# Designing a minibinder against YefM

YefM is a bacterial antitoxin, here from Gammaproteobacteria.

Target sequence: MRTISYSEARQNLSATMMKAVEDHAPILITRQNGEACVLMSLEEYNSLEETAYLLRSPANARRLMDSIDSLKSGKGTEKDIIE

Starting binder: SRVLDEQLRSLDLMQMVANHMLRKVREDFDLSDPENRELIEDLEELLREIRALKRAIERAKRTGDQRAEAIAFIDFMEIIKKVARLYRRVLAKQ

Folding the sequences together gives this model.
Amino acid sequence: MRTISYSEARQNLSATMMKAVEDHAPILITRQNGEACVLMSLEEYNSLEETAYLLRSPANARRLMDSIDSLKSGKGTEKDIIE
Amino acid sequence: SRVLDEQLRSLDLMQMVANHMLRKVREDFDLSDPENRELIEDLEELLREIRALKRAIERAKRTGDQRAEAIAFIDFMEIIKKVARLYRRVLAKQ
């Protein structure tokens, strides 16, 4: 995980933004007063929001598990052969 | 704290989904295939990471440590990406 100070981020904001975009990874920005912020690309944020939405609902979690249950067995020769 | 509580709830759901995937792979996939054994190892590691993150979030809640909360958020995002990636790997084995 990349961490930089507020002073470093302020002096190098364009480069910091480019790094977050290029690396597809967030950057932790810290201040001396103990405050911390996360810088991330818009693309990373949108991807996270979409996936996080699916994983915040018990109903959606059940849908994901149902999809897993619908998979043919890795040993599925018995069922696939007959049908 | 509302954000941290939502993260903990989401991690519970991810843990359920990851456990479900692990059971499916262990019980129904061809374990002579090294890719399926690697998938088991990756799912087991994911579950360890989820448990560790839940403990870190619980500590951040107790202390009010904003730096710990930000680190936990970054780790939470990585867990989400790992769950999604493993989910796609499991579905692709059809």

The site spans YefM's strands and loops from M1 to M40 and its helical stretch from E44 to K72, which the binder meets with helices 1 and 3. Read every binding effect below as a prediction from computed structures, with nothing measured.

Each step edits the template, the best design so far. Edited residues are always the binder's, and the residues they touch are the target's.

## Along the target's helices

Problem: H20 hydrogen-bonds to D69 and the M65 backbone, I80 packs on L48, T51 and A52, and Q94 touches L71 and K72. What do H20Y, I80Y and Q94M do?

Solution: The modelled interaction gets much weaker, and no reliable pose emerges. The tyrosines may crowd closely fitted sites.

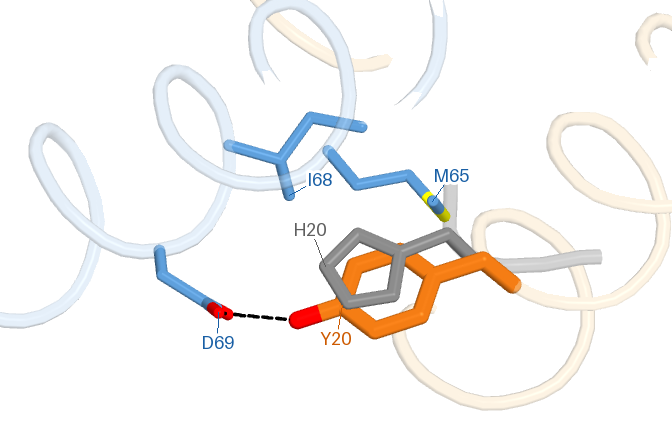
H20Y beside target M65, I68 and D69, with the old side chain gray, the new orange and the target blue. These views use one predicted model apiece and draw its polar contacts as dashes; the text follows the consensus of the predictions, so the two can differ.

Problem: L13 rests on R56, S57, P58 and A61, while A84 grazes T51. How do L13G and A84L fare?

Solution: The pair is computed to be highly favorable and enters the template. G13 skims L55 and A61, and L84 packs on T51. Binder R9 reaches R56 and S10 hydrogen-bonds to the A52 backbone, though binder K24 loses its bond to L71. Glycine may let helix 1 settle closer while leucine fills a gap.

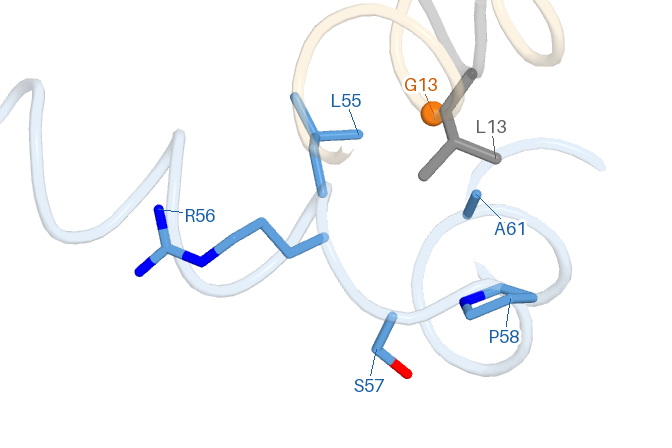
L13G with target L55, R56, S57, P58 and A61.

Problem: R9 touches R56, R67 touches A36, and K81 forms a salt bridge with E44 and hydrogen-bonds to the H24 backbone. What follows from R9Y, R67E and K81M?

Solution: This is a far poorer predicted binder, with no dependable placement. Methionine cannot keep the salt bridge, one possible cause.

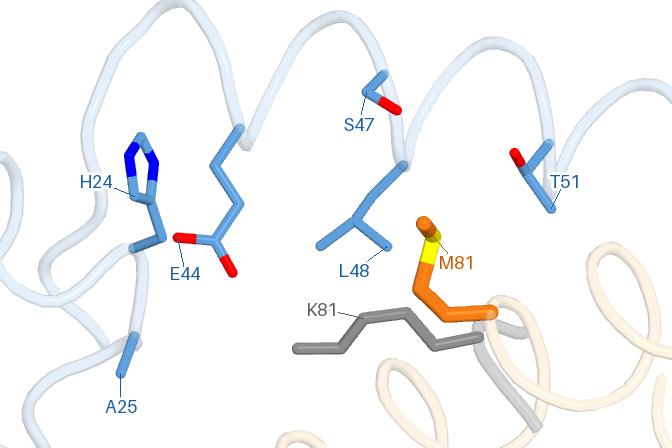
K81M near target H24, E44 and L48.

Problem: S10 hydrogen-bonds to the A52 backbone, and E78 brushes P26. What is the effect of S10Q and E78A?

Solution: The edits are predicted to be strongly deleterious. Q10 trades that bond for packing on R56, which binder E6 and R9 leave, and A78 has no lasting contact. Glutamine may be too long here.

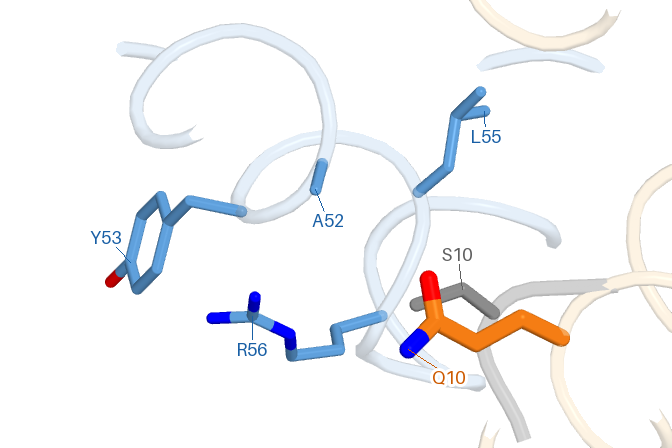
S10Q near target A52, L55 and R56.

## Across helices and strands

Problem: R9 meets R56, I71 meets M1, and I80 covers L48, T51 and A52. What happens with R9I, I71L and I80T?

Solution: Modelled binding weakens sharply. I9 keeps R56, L71 shifts to L28, and T80 loses A52. Smaller, polar threonine plausibly covers this largely nonpolar patch less well.

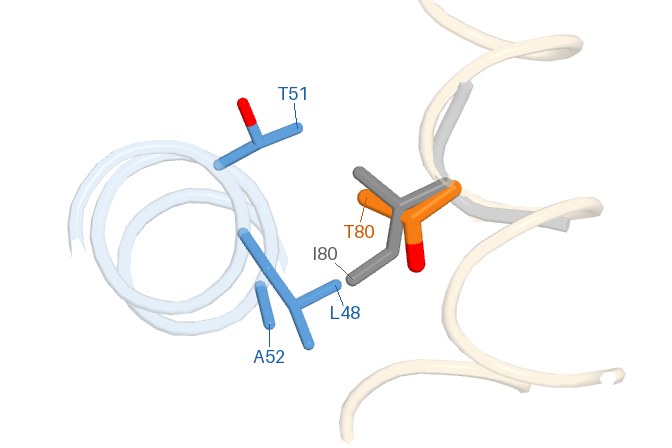
I80T with target L48, T51 and A52.

Problem: R67 lies on A36, F76 on A52, and L91 on I68 and L71. How does a design with R67T, F76I and L91F compare?

Solution: It is computed to be very unfavorable. Its pose is uncertain, so contacts cannot identify the cause.

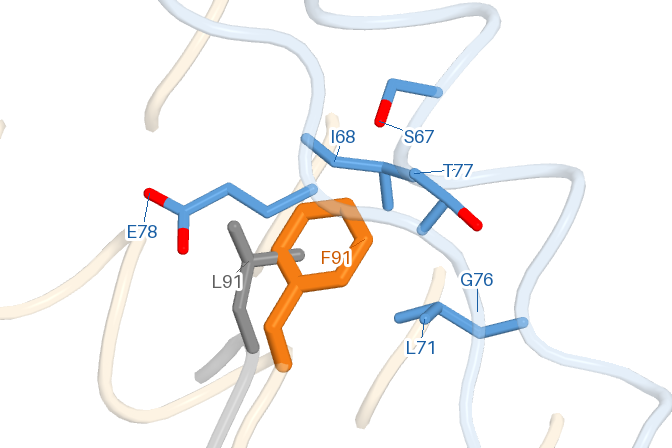
L91F near target S67, I68 and L71.

Problem: E6 touches R56 near the like-charged E49. Y87 hydrogen-bonds to the L64 backbone and packs on L64 and I68, while L91 covers I68 and L71. What do E6Q, Y87H and L91Q bring?

Solution: They give a much poorer predicted binder. Q6 keeps R56, and H87 retains tyrosine's contacts and adds a hydrogen bond to S67, but Q91 loses I68. Reduced hydrophobic cover may outweigh the extra bond.

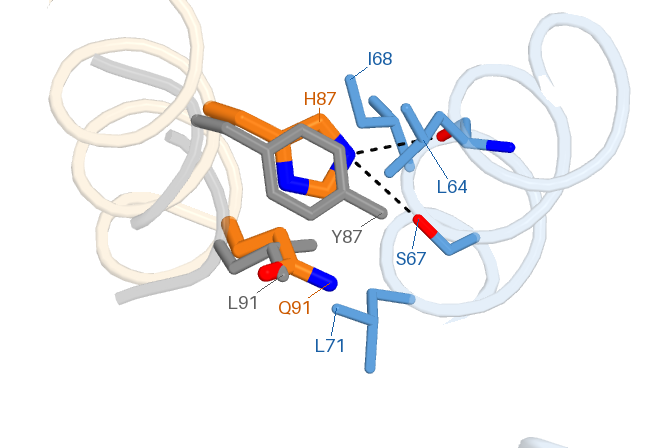
Y87H and L91Q with target L64, S67, I68 and L71.

Problem: R67 packs on A36, and K93 has no regular partner. What comes of R67K and K93R?

Solution: The exchange is predicted to be neutral, and the template stays. K67 still touches A36 and R93 remains free, consistent with swaps that preserve charge and reach.

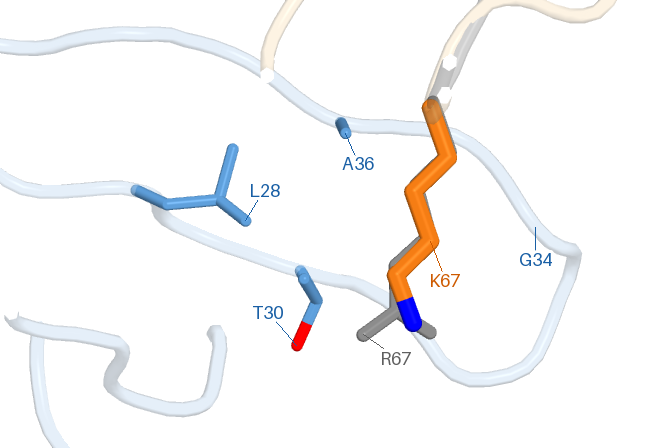
R67K near target L28, T30, G34 and A36.

Problem: V17 sits against A61 and L64, and R67 against A36. How do V17W and R67F affect the complex?

Solution: The modelled interaction becomes far weaker, without a trustworthy pose. Tryptophan may overfill valine's space, although F67 could also contribute.

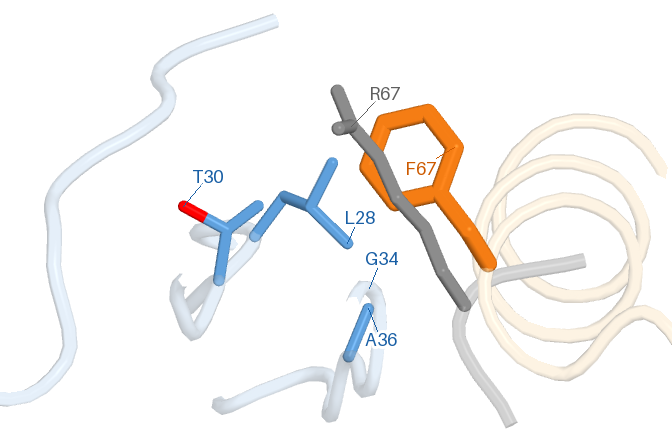
R67F near target L28, T30, G34 and A36.

Problem: D28 grazes K72, and F76 packs on A52. What results from D28W and F76W?

Solution: Together they are predicted to be severely deleterious. W28 reaches D69 and K72 and W76 adds L48, but binder S10 loses its bond to A52. The larger rings may displace helix 1.

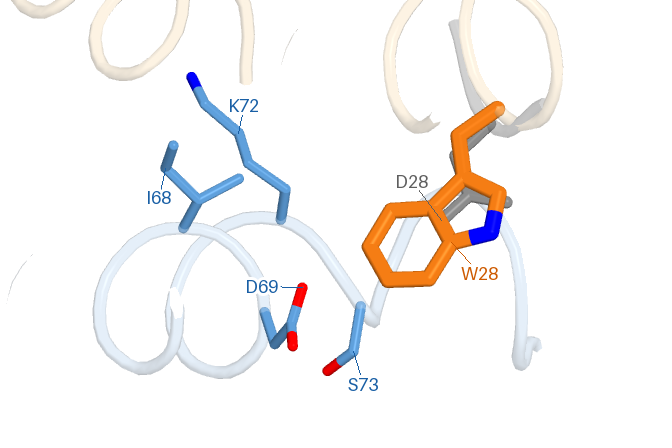
D28W near target I68, D69 and K72.

Problem: I74 contacts M1, P26, L28 and V38, while E78 skims P26. Where do I74V and E78Y lead?

Solution: They are computed to be unfavorable. Y78 packs on A25 and P26, but V74 loses L28, and binder F73 and M77 leave Y45. Valine may be too short for this hydrophobic surface.

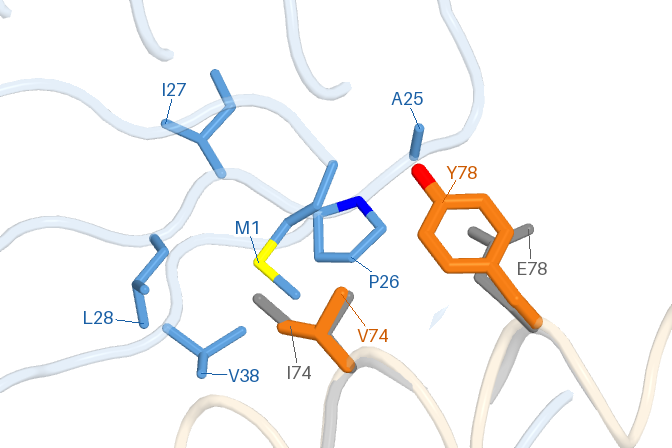
I74V and E78Y with target M1, P26, L28 and V38.

Problem: E6 touches R56 close to E49, and R67 rests on A36. What about E6D with R67K?

Solution: Predicted binding is essentially unchanged, so neither edit is kept. D6 holds R56 and is no longer close to E49, while K67 holds A36. That like-charge encounter apparently costs little.

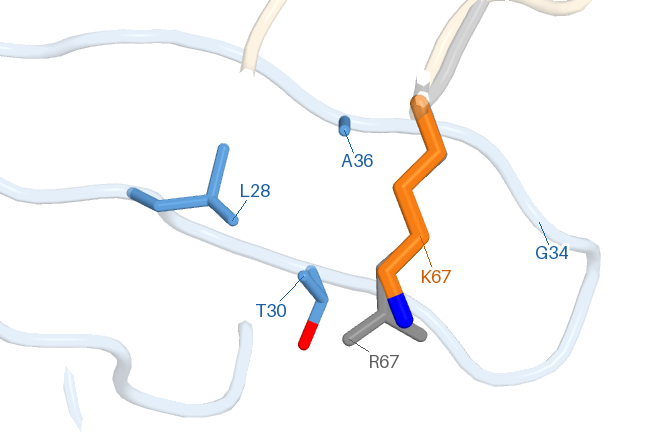
R67K beside target T30 and A36.

Problem: F73 spans V38, M40 and Y45, and K81 engages H24, E44 and L48. How do F73L and K81Y perform?

Solution: The modelled interaction gets considerably weaker. L73 retains only V38, and Y81 hardly reaches E44. Lost aromatic packing and the missing salt bridge probably both matter.

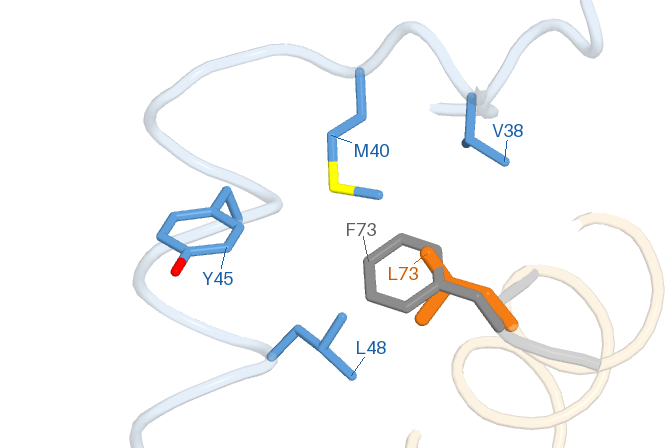
F73L with target V38, M40, Y45 and L48.

## Where helices 1 and 3 meet the target

Problem: G13 skims L55 and A61, A70 touches A36, and L84 touches T51. What do G13F, A70L and L84N produce?

Solution: The result is a far poorer predicted binder whose placement is unresolved. Added bulk at 13 or 70 could obstruct close approach, and asparagine gives up leucine's nonpolar surface.

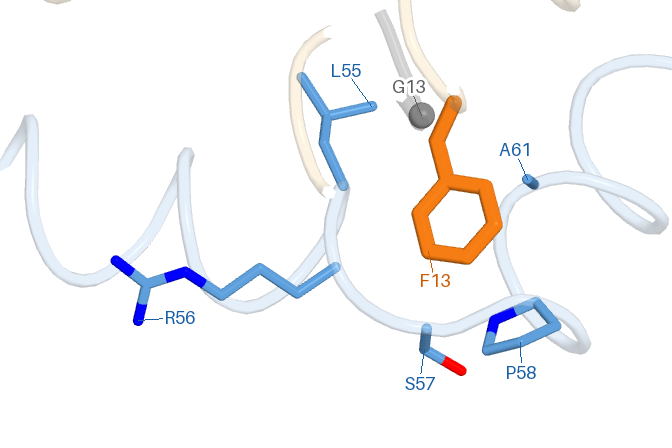
G13F with target L55, R56, P58 and A61.

Problem: E6 meets R56, A70 meets A36, and Y87 engages L64 and I68. What changes with E6S, A70Q and Y87W?

Solution: The set is computed to be strongly unfavorable and yields no convincing pose. Q70 or W87 may be too large, but neither is tested alone.

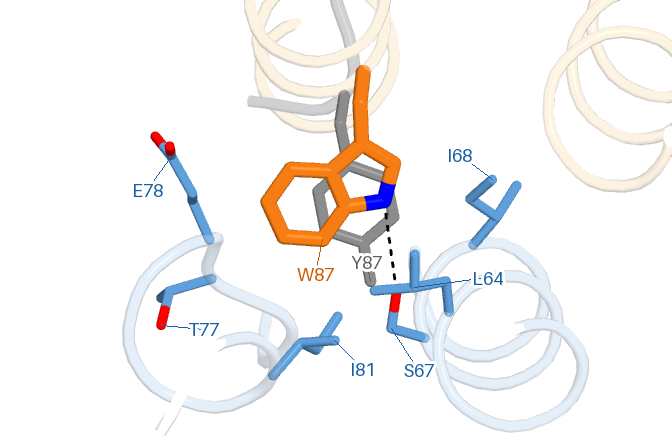
Y87W near target L64, S67 and I68.

Problem: R9 packs on R56, M77 packs on Y45 and L48, and V83 has no stable contact. How do R9Q, M77S and V83F turn out?

Solution: They are predicted to be beneficial and join the template. Q9 keeps R56, S77 keeps only L48, and F83 reaches L55. Binder F73 and F76 gain L48, although F73 leaves Y45 and binder H20 loses its bond to M65. Serine may make room for neighboring rings, F83 may add hydrophobic burial, and glutamine may ease repulsion from R56; their shares are unknown.

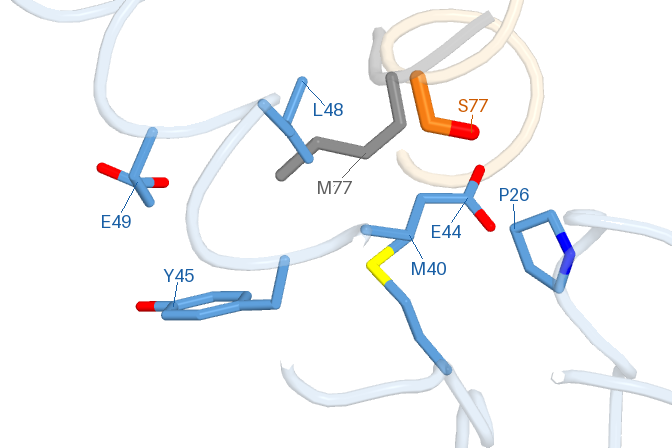
M77S near target M40, Y45 and L48.

## What the target wants

The best design carries R9Q, L13G, M77S, V83F and A84L. It is a far better predicted binder than the start, with a confidently modelled interface.

Final sequence: SRVLDEQLQSLDGMQMVANHMLRKVREDFDLSDPENRELIEDLEELLREIRALKRAIERAKRTGDQRAEAIAFIDFSEIIKKFLRLYRRVLAKQ

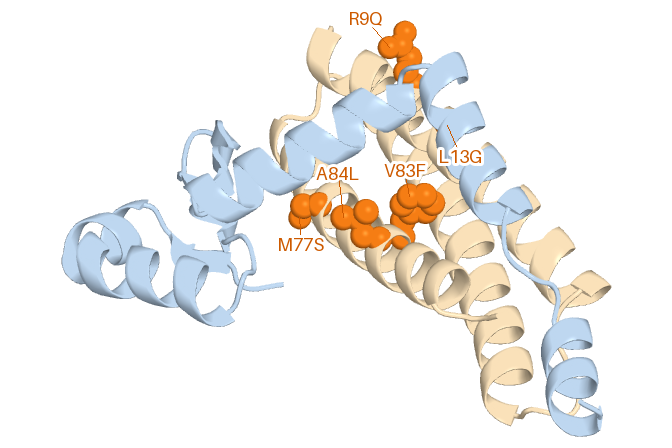
The final complex, with the target pale blue, the binder pale orange and side chains that differ from the start as orange spheres.

The predictions favor a continuous hydrophobic face on helix 3, though combined edits make each position's role an inference. Binder F73 and I74 cover the surface around target V38. Binder F76, I80, F83 and L84 follow target L48 to L55, and binder Y87 and L91 cover target I68, assisted by V17 and M21 from helix 1 in the region from target A61 to I68.

Small side chains appear to suit binder positions 10, 13, 70 and 77. The favored designs also keep binder S10 bonded to the target A52 backbone, H20 to target D69, Y87 to the target L64 backbone, and K81 paired with target E44. Conservative swaps at binder 6, 67 and 93 make little predicted difference.

The models argue against large rings at binder 13, 17 and 20, smaller or polar replacements at 73, 74, 80, 84 and 91, and removing the charge at 81.